# Tuning a minibinder against a cyanobacterial sporulation/spore germination protein

The target is a protein annotated as a sporulation/spore germination protein, from unclassified Cyanobacteriota, and the sequence here may be just one domain of it. Its binding site combines a long, flexible-looking loop with a helix and neighbouring strands. The binder is a helical miniprotein of 65 residues.

Target sequence: MRLSILTGMIFVSLITPAKSDFFPPWQGGAWGGSTLLTQTAGRLTTVTIYTANPQCQSLMPQRVRVPADQPINAAVGQVIMRVRIPGFKLAGYSVNFKRASGELTVDFRRAANSKRFVSFSSCEQLILFGSLRQTLTRNTQWRVKTVRFTELGREIRL

Starting binder: DLSPEEQAFYIFLHYYDMGRNSGEMEELLKEPEFKKLFEEYKKAYENVDEKKMFEVFKKMRKLAA

Folding the sequences together gives this model.
């Protein structure tokens, strides 16, 4: 009997939780492959990010190192690492850049029990969204024209 | 200019920022020594202390080797 393994069992391997908003596939293996901690180094580049000053009156530049193959996505991470909003915490993010239109979407995942975006003050909006918008649009080499912010695919209105 | 170890650190930092992990990290976190190091890394991250993060990353890397 030719059991068509098609029995969807093979189908199960597709279920790995490595969704598109997760880490890129890791180089596996202990010895000949790279893990997250032992992976082969990649080229870095230096980019400018912007973060709010303590008085929430201006956005301040600084130079940071990011992977050269994903500089835009990594620049978002560098801004997020520096965001300090009481009661607010992210579990993660992803970036989708439509290069033809110049529209870039930053999609957030809030941590459990995190402060909601609707509760942000004007200062908190500058700290997160202003910083990201300036970081992403000021670099003319990236050709980002507009930035959208979503939470799990739903647009965040500011 | 940067050593391969420093380059690996910034790649790890980028993936940590994105907020996802591999099954390999989940297995490593079952080890008490590694879990302790990772808690130190998270503290340094919250303080934006890149020098400390790199110091801890090197220890995690050595322990996982």
């Amino acid at each position: 009997m030719r059991l068509s393994i098609l029995t969807g069992m093979i189908f199960v391997s597709l279920i790995t939780p490595a969704k598109s908003d997760f880490f890129p596939p890791w180089q596996g293996g202990a010895w000949g492959g790279s893990t997250l901690l032992t992976q082969t180094a990649g080229r870095l580049t230096t980019v400018t990010i912007y973060t709010a000053n303590p008085q929430c009156q201006s956005l301040m530049p600084q130079r940071v190192r990011v992977p050269a193959d994903q500089p835009i996505n990594a620049a978002v991470g560098q801004v997020i690492m520096r965001v300090r909003i009481p009661g607010f915490k992210l579990a993660g993010y992803s970036v989708n850049f439509k290069r033809a239109s110049g529209e870039l979407t930053v999609d957030f995942r809030r941590a459990a029990n995190s402060k909601r975006f609707v509760s942000f003050s004007s200062c908190e909006q500058l700290i997160l969204f202003g910083s990201l918008r300036q970081t992403l649009t000021r670099n003319t080499q990236w050709r980002v024209k507009t930035v959208r912010f979503t939470e799990l695919g739903r647009e965040i209105r500011l | 200019d940067l050593s391969p170890e420093e380059q690996a650190f910034y790649i790890f930092l980028h993936y940590y920022d994105m907020g996802r992990n591999s099954g390999e990290m989940e297995e490593l976190l079952k080890e008490p020594e590694f879990k302790k190091l990772f808690e130190e890394y998270k503290k340094a991250y919250e303080n934006v202390d890149e020098k400390k993060m790199f110091e801890v990353f090197k220890k995690m890397r050595k322990l996982a080797a």

All structures and binding effects described here are computed, and none has been measured. Each mutant is made from the best design so far and compared with it.

## 1. Tyr45 to Phe

The first mutant changes Tyr45 to Phe, in the binder's third helix, and the modelled interface deteriorates sharply. Either ring rests against the target's Met81, but the binder shifts, and its Met18 loses a backbone hydrogen bond with the target's Tyr93. The local contacts don't explain why removing a hydroxyl costs so much.

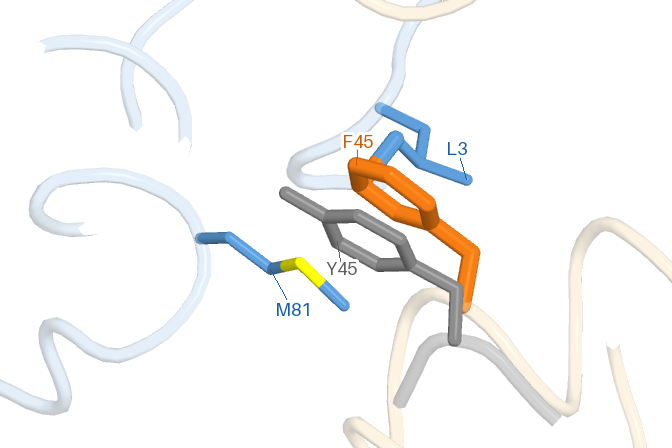
Tyr45 to Phe near the target's Met81, with the old side chain gray, the new one orange and target residues blue. Only one of the repeated predictions is pictured each time, with dashes for its possible hydrogen bonds; a bond that most other predictions lack is treated as absent in the text.

## 2. Asp17 to His, Met18 to Phe, Arg20 to Leu

Changing Asp17 to His, Met18 to Phe and Arg20 to Leu has a strongly negative predicted effect. As the pose moves, His17 leaves the target's Gly77, and Phe18 touches the target's Tyr93 without the former backbone hydrogen bond. Loop residue 20 trades the target's Phe23 for Trp26 and Leu36. No single substitution can be blamed.

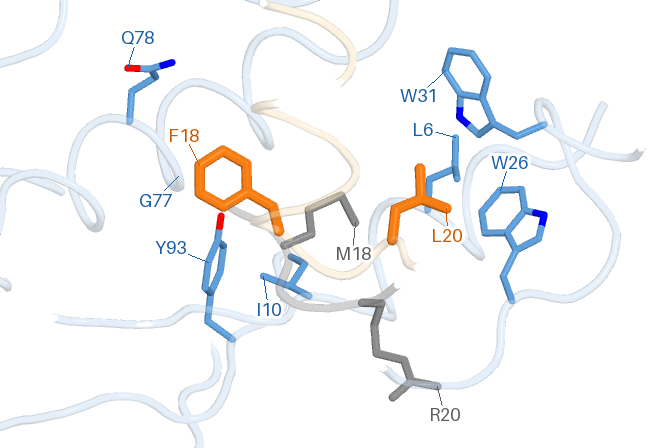
Met18 to Phe and Arg20 to Leu, with the old binder overlaid on the new pose, near target Trp26, Gly77 and Tyr93.

## 3. Met18 to His, Arg20 to Lys, Glu46 to Arg

With Met18 to His, Arg20 to Lys and Glu46 to Arg, the modelled interface deteriorates badly, and the binder cannot be placed reliably. These positions originally meet the target's Tyr93, Phe23 and Arg84, respectively. A positive charge near Arg84 may be unwelcome, though the other changes could matter as much.

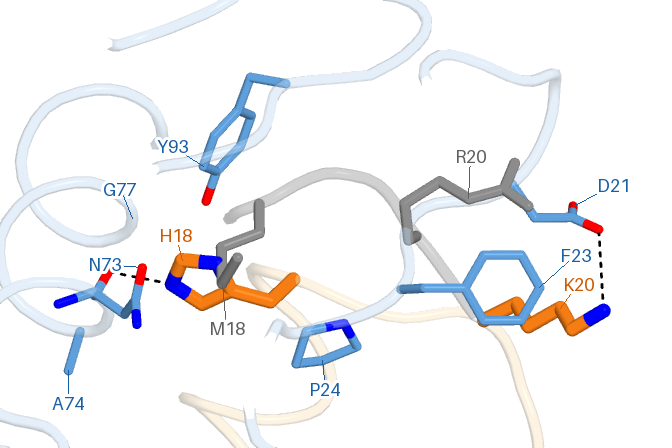
Met18 to His and Arg20 to Lys beside target Phe23, Asn73 and Tyr93.

## 4. Leu2 to Met, Tyr10 to Trp, Glu50 to Asn

This mutant combines Leu2 to Met, Tyr10 to Trp and Glu50 to Asn, and the predicted effect is very negative. No dependable pose emerges. The binder's Leu2 and Tyr10 had covered the target's Leu44 and Arg65, while Glu50 paired with the target's Arg82. Tryptophan might crowd that patch, and neutral asparagine cannot form a salt bridge.

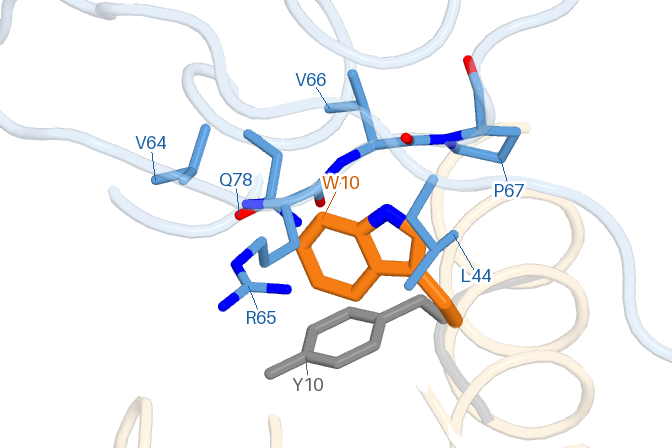
Tyr10 to Trp, overlaid on the earlier pose, near target Leu44, Arg65 and Pro67.

## 5. Phe12 to Met, Glu24 to Tyr, Met60 to Asp

After Phe12 to Met, Glu24 to Tyr and Met60 to Asp, the modelled interface deteriorates severely, leaving the binding position uncertain. All sit by the target's long loop: Phe12 lay against Leu36 and Leu37, Glu24 hydrogen-bonded to Thr35, and Met60 grazed Leu37. Losing a ring and adding a charge beside those leucines may both hurt.

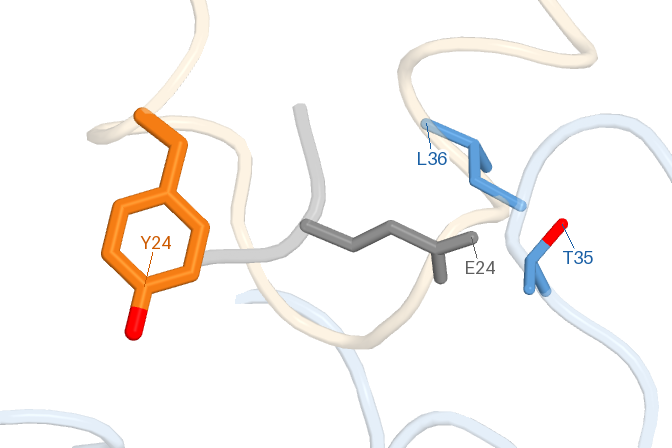
Glu24 to Tyr, overlaid on the earlier pose, beside target Thr35 and Leu36.

## 6. Asp17 to Glu

For Asp17 to Glu, near the end of the binder's first helix, the predicted effect is negative. Both acids lie against the target's Gly77. The extra methylene extends the charge without finding it a partner, a possible cost that the unchanged contact cannot confirm.

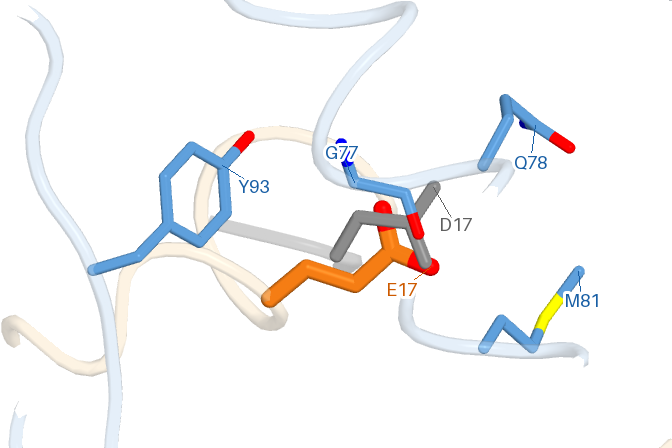
Asp17 to Glu beside target Gly77, Gln78, Met81 and Tyr93.

## 7. Ala8 to Glu, Glu46 to Trp, Met53 to Tyr

The modelled result of Ala8 to Glu, Glu46 to Trp and Met53 to Tyr is a steep deterioration, with no trustworthy pose. Ala8 had only brushed the target's Gln39 and Ala41, and Met53 its Met81, while the backbone of Glu46 bonded to the target's Arg84. Every replacement is larger, so crowding is plausible, but their effects are inseparable here.

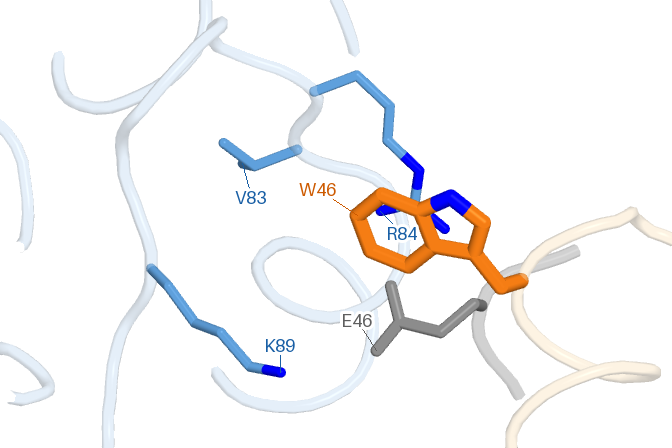
Glu46 to Trp, overlaid on the earlier pose, near target Arg84 and Lys89.

## 8. Tyr15 to Asn, Asp17 to Tyr

Pairing Tyr15 to Asn with Asp17 to Tyr gives a large negative predicted effect, and no convincing complex forms. Small, polar asparagine may be a poor cover for the target's Trp26 and Leu36, which Tyr15 had touched. A ring at position 17 might also be too bulky against the target's Gly77.

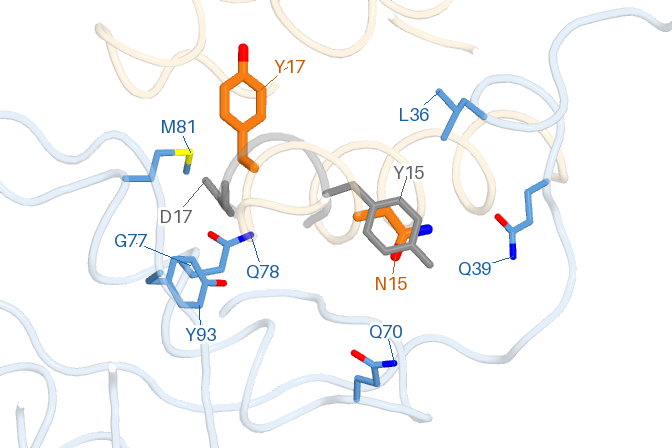
Tyr15 to Asn and Asp17 to Tyr near target Leu36, Gln70 and Gly77.

## 9. His14 to Leu, Tyr15 to Ile

With His14 to Leu and Tyr15 to Ile, both in the first helix, the modelled interface improves. Leu14 gives up histidine's hydrogen bond to the target's Gln70 and its contact with Pro67, nestling instead against Gln70, Asn73 and Ala74. Ile15 keeps hold of the target's Leu36.

The binder also resettles, bringing its Tyr10 onto the target's Pro67 and its Gln7 and Ile11 onto Thr40. Nonpolar packing may be worth more here than the lost bond, although the credit belongs to the pair. Both substitutions are carried forward.

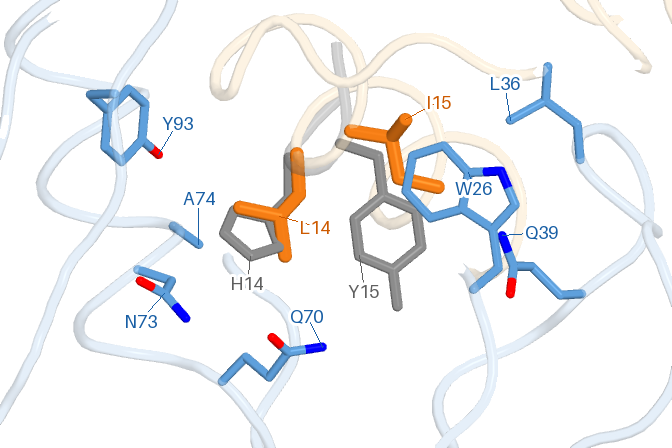
His14 to Leu and Tyr15 to Ile among target Trp26, Leu36, Gln70, Asn73 and Ala74.

## 10. Gly19 to Gln

Changing Gly19 to Gln, in the loop after the first helix, makes the modelled interface deteriorate greatly. The glycine backbone had hydrogen-bonded to the target's Arg109. Glutamine loses this bond and leans on the target's Leu36, while the shifted binder's Ile15 comes off that leucine. The turn probably relies on glycine's small size or backbone freedom.

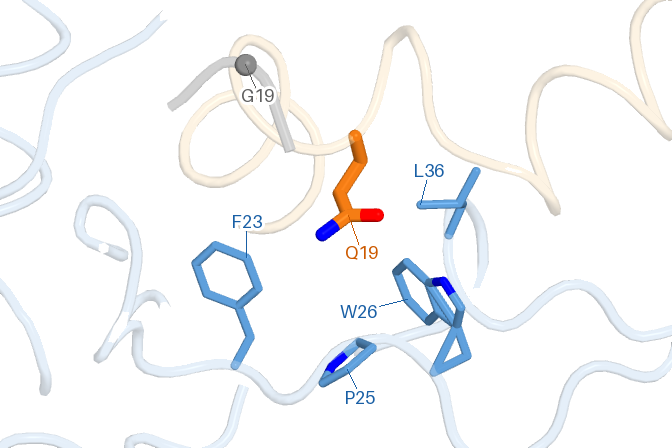
Gly19 to Gln, with the old binder overlaid on the new pose, near target Phe23, Trp26 and Leu36.

## 11. Asp17 to Gln

The predicted effect of Asp17 to Gln is positive. Gln17 still lies against the target's Gly77 and now hydrogen-bonds to its backbone. In the adjusted pose, the binder's Met53 reaches the target's Met81, although its Glu46 loses a salt bridge with the target's Lys89.

Glutamate, tried in mutant 6, has similar reach, but only the amide can readily donate a hydrogen bond. That likely accounts for the difference. This becomes the best design so far.

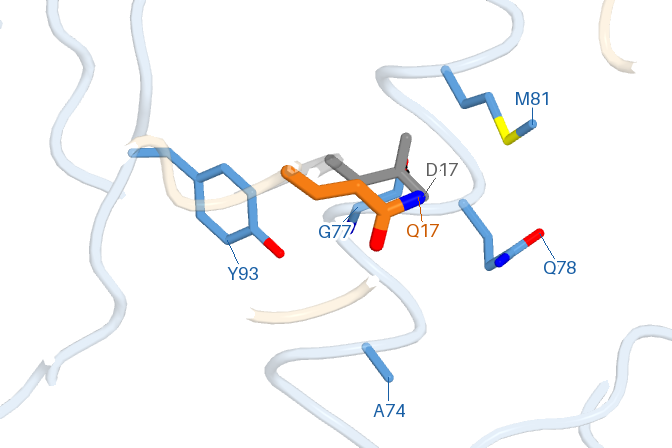
Asp17 to Gln beside target Ala74, Gly77, Gln78 and Tyr93.

## 12. Leu2 to Tyr, Gln7 to Val, Gly23 to Pro

When Leu2 to Tyr, Gln7 to Val and Gly23 to Pro are combined, the modelled interface improves. Near the binder's N-terminus, Tyr2 keeps contact with the target's Leu44, adds Arg43 and hydrogen-bonds to the Leu44 backbone. Val7 stays on the target's Thr40 and brings a nonpolar surface to Leu44. The binder's Ala8 gains a backbone hydrogen bond with the target's Gln39.

Position 23, in the second helix, has no lasting target contact before or after, so any contribution from proline is probably indirect. The gain cannot be divided among the substitutions, and all are kept.

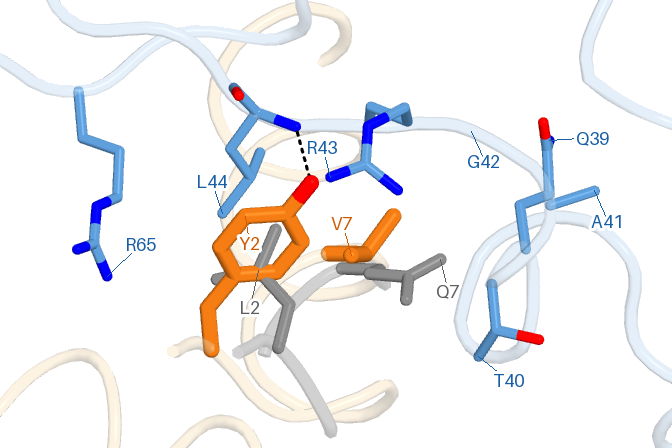
Leu2 to Tyr and Gln7 to Val against target Thr40, Arg43 and Leu44.

## 13. Pro4 to Tyr

Pro4 to Tyr has a severely negative predicted effect, and the binder's placement becomes unreliable. Proline sits at the start of the first helix, against the target's Thr40. Its compact, rigid ring may both start the helix and fit a space that tyrosine overfills.

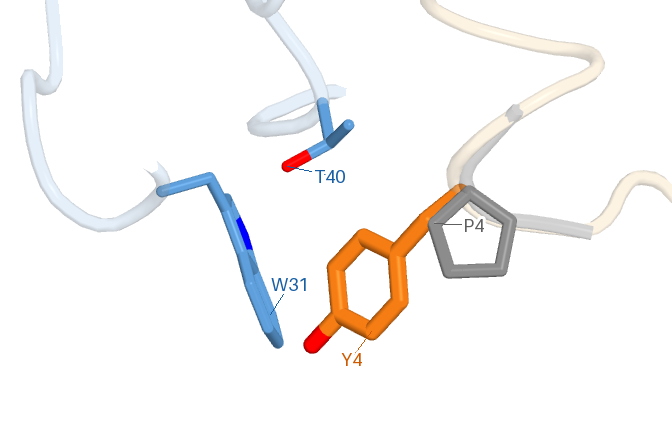
Pro4 to Tyr, overlaid on the earlier pose, near target Trp31 and Thr40.

## 14. Ile15 to Tyr

Reverting Ile15 to Tyr leaves the modelled interface about as good as before. In the best design so far, Ile15 touches the target's Trp26 and Leu36. Tyrosine keeps Trp26, trades Leu36 for Trp31 and hydrogen-bonds to the target's Gln70, but the binder shifts and loses the Ala8 bond to the target's Gln39. Gains and losses seem to cancel, and Ile15 stays.

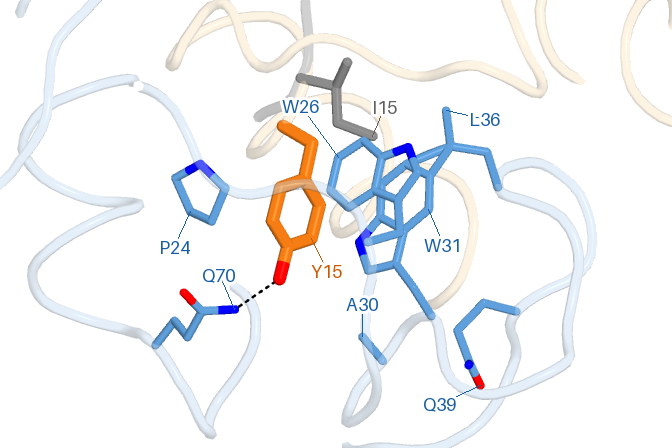
Ile15 to Tyr among target Trp26, Trp31, Leu36 and Gln70.

## 15. Tyr2 to Arg, Arg20 to Tyr

Under Tyr2 to Arg and Arg20 to Tyr, the modelled interface deteriorates. Arg2 abandons tyrosine's contacts with the target's Arg43 and Leu44 and brings a like charge near the target's Arg65. Tyr20 exchanges a hydrogen bond to the backbone of the target's Asp21 for contact with the target's own Ile15. Repulsion and lost bonds could each contribute.

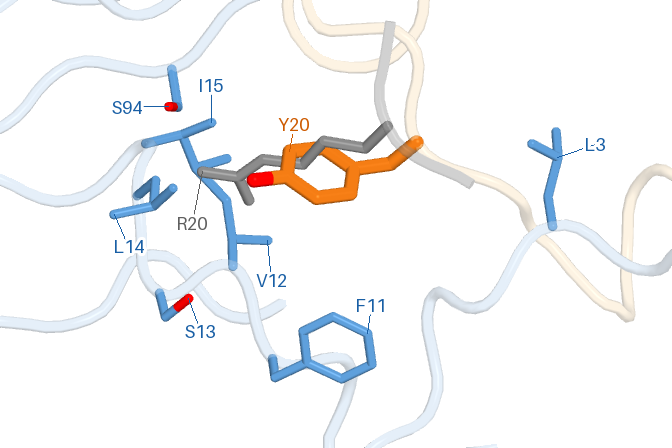
Arg20 to Tyr near target Phe11, Leu14, Ile15 and Ser94.

## 16. Ala8 to Glu, Ile11 to Glu, Phe57 to Asn

The predicted effect of Ala8 to Glu, Ile11 to Glu and Phe57 to Asn is heavily negative, with no credible pose remaining. Ala8 had bonded through its backbone to the target's Gln39, Ile11 lay against Trp26 and Gln39, and Phe57 covered Leu37. Charged or polar groups probably suit these close contacts poorly, though none is tested alone.

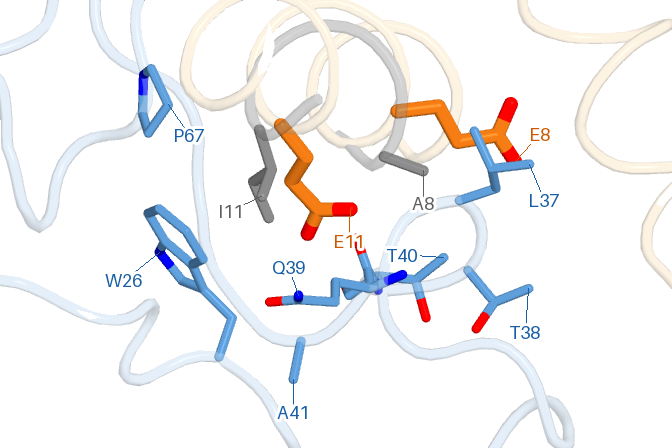
Ala8 to Glu and Ile11 to Glu, overlaid on the earlier pose, near target Trp26, Gln39 and Thr40.

## 17. Glu24 to Asn

With Glu24 to Asn alone, the modelled interface deteriorates drastically and the pose is left in doubt. From the second helix, glutamate hydrogen-bonds to the target's Thr35 and the backbone of Leu36, and also rests on that leucine. Shorter, neutral asparagine may lack the reach or charge to hold the loop.

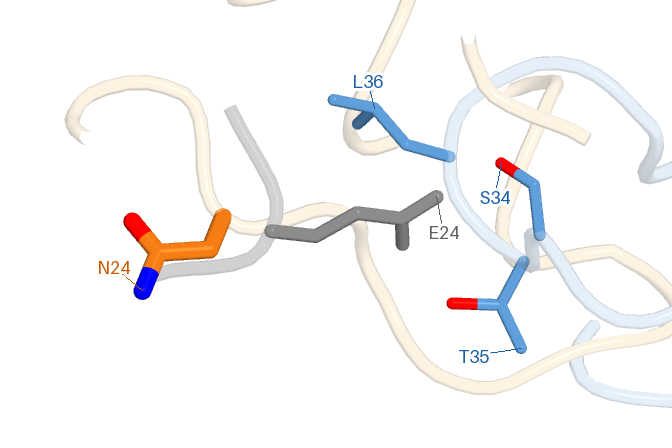
Glu24 to Asn, overlaid on the earlier pose, beside target Ser34, Thr35 and Leu36.

## 18. Glu46 to Trp

Tested by itself, Glu46 to Trp has a large negative predicted effect and yields no secure placement. In the best design so far, this third-helix glutamate again forms a salt bridge with the target's Lys89, while its backbone bonds to Arg84. A bulky, uncharged ring seems ill suited to this basic patch, which may also help explain mutant 7.

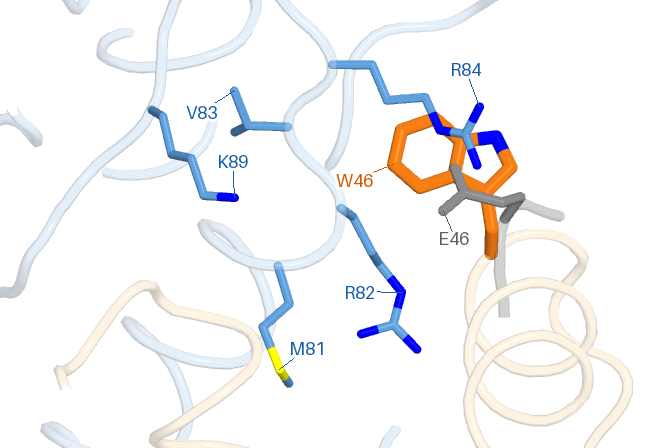
Glu46 to Trp near target Arg82, Arg84 and Lys89.

## 19. Ile15 to Trp

For Ile15 to Trp, the predicted effect is roughly neutral. Tryptophan keeps the target's Leu36 but loses Trp26, and the binder's Glu24 and Met25 no longer pack against that leucine. The position appears to tolerate a large ring without profiting from it, so isoleucine remains.

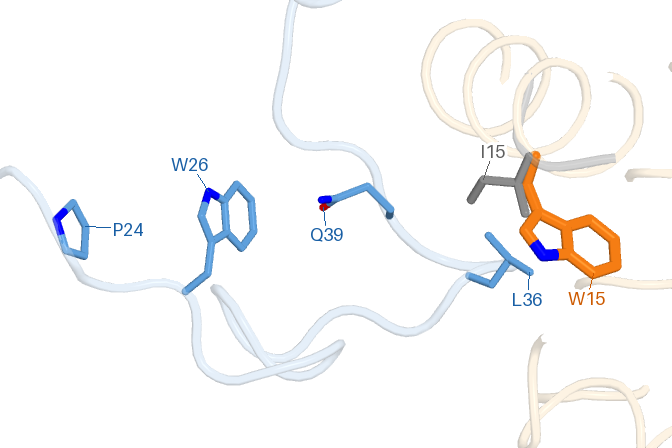
Ile15 to Trp near target Pro24, Trp26, Leu36 and Gln39.

## What this target wants from a binder

The best design overall is mutant 12, which carries Leu2 to Tyr, Gln7 to Val, His14 to Leu, Tyr15 to Ile, Asp17 to Gln and Gly23 to Pro. Its modelled interface is confidently placed and greatly improved over the start.

Final binder: DYSPEEVAFYIFLLIYQMGRNSPEMEELLKEPEFKKLFEEYKKAYENVDEKKMFEVFKKMRKLAA

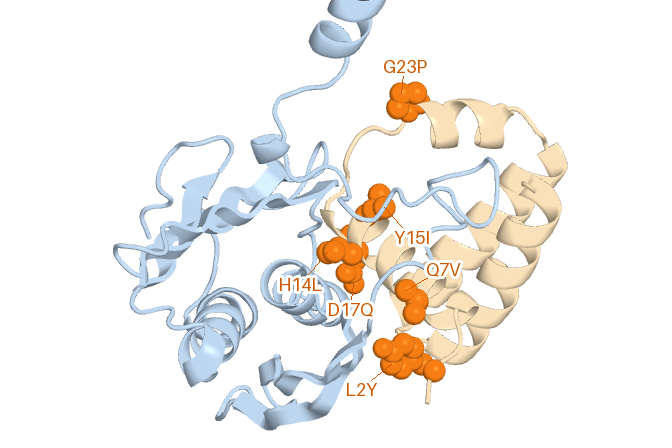
The final complex, with the target pale blue, the binder pale orange and side chains that differ from the start as orange spheres.

The predictions favor a largely nonpolar face along the binder's first helix. Pro4 and Val7, with Tyr2 just ahead and Tyr10 beyond, cover the target's Thr40 and Leu44. The binder's Ile11, Leu14 and Ile15 gather around the target's Trp26, with Tyr or Trp also acceptable at position 15. The binder's Phe12, Met25, Phe34 and Phe57 surround the target's Leu36 and Leu37, and Tyr45 is preferred to Phe beside the target's Met81.

Among polar contacts, the models favor an amide at binder position 17 for the target's Gly77 backbone, Glu24 for its Thr35 and Leu36, and Glu46 for its Lys89. They also keep the backbone of the binder's Met18 and Gly19 bonded to the target's Tyr93 and Arg109.

The clearest predicted liabilities are bulky rings at binder positions 4 and 46, glutamate at 17, glutamine at 19, asparagine at 24 and losing the hydroxyl at 45. Combined substitutions also hint, less firmly, against charges on the nonpolar face and a positive residue near the target's Arg65.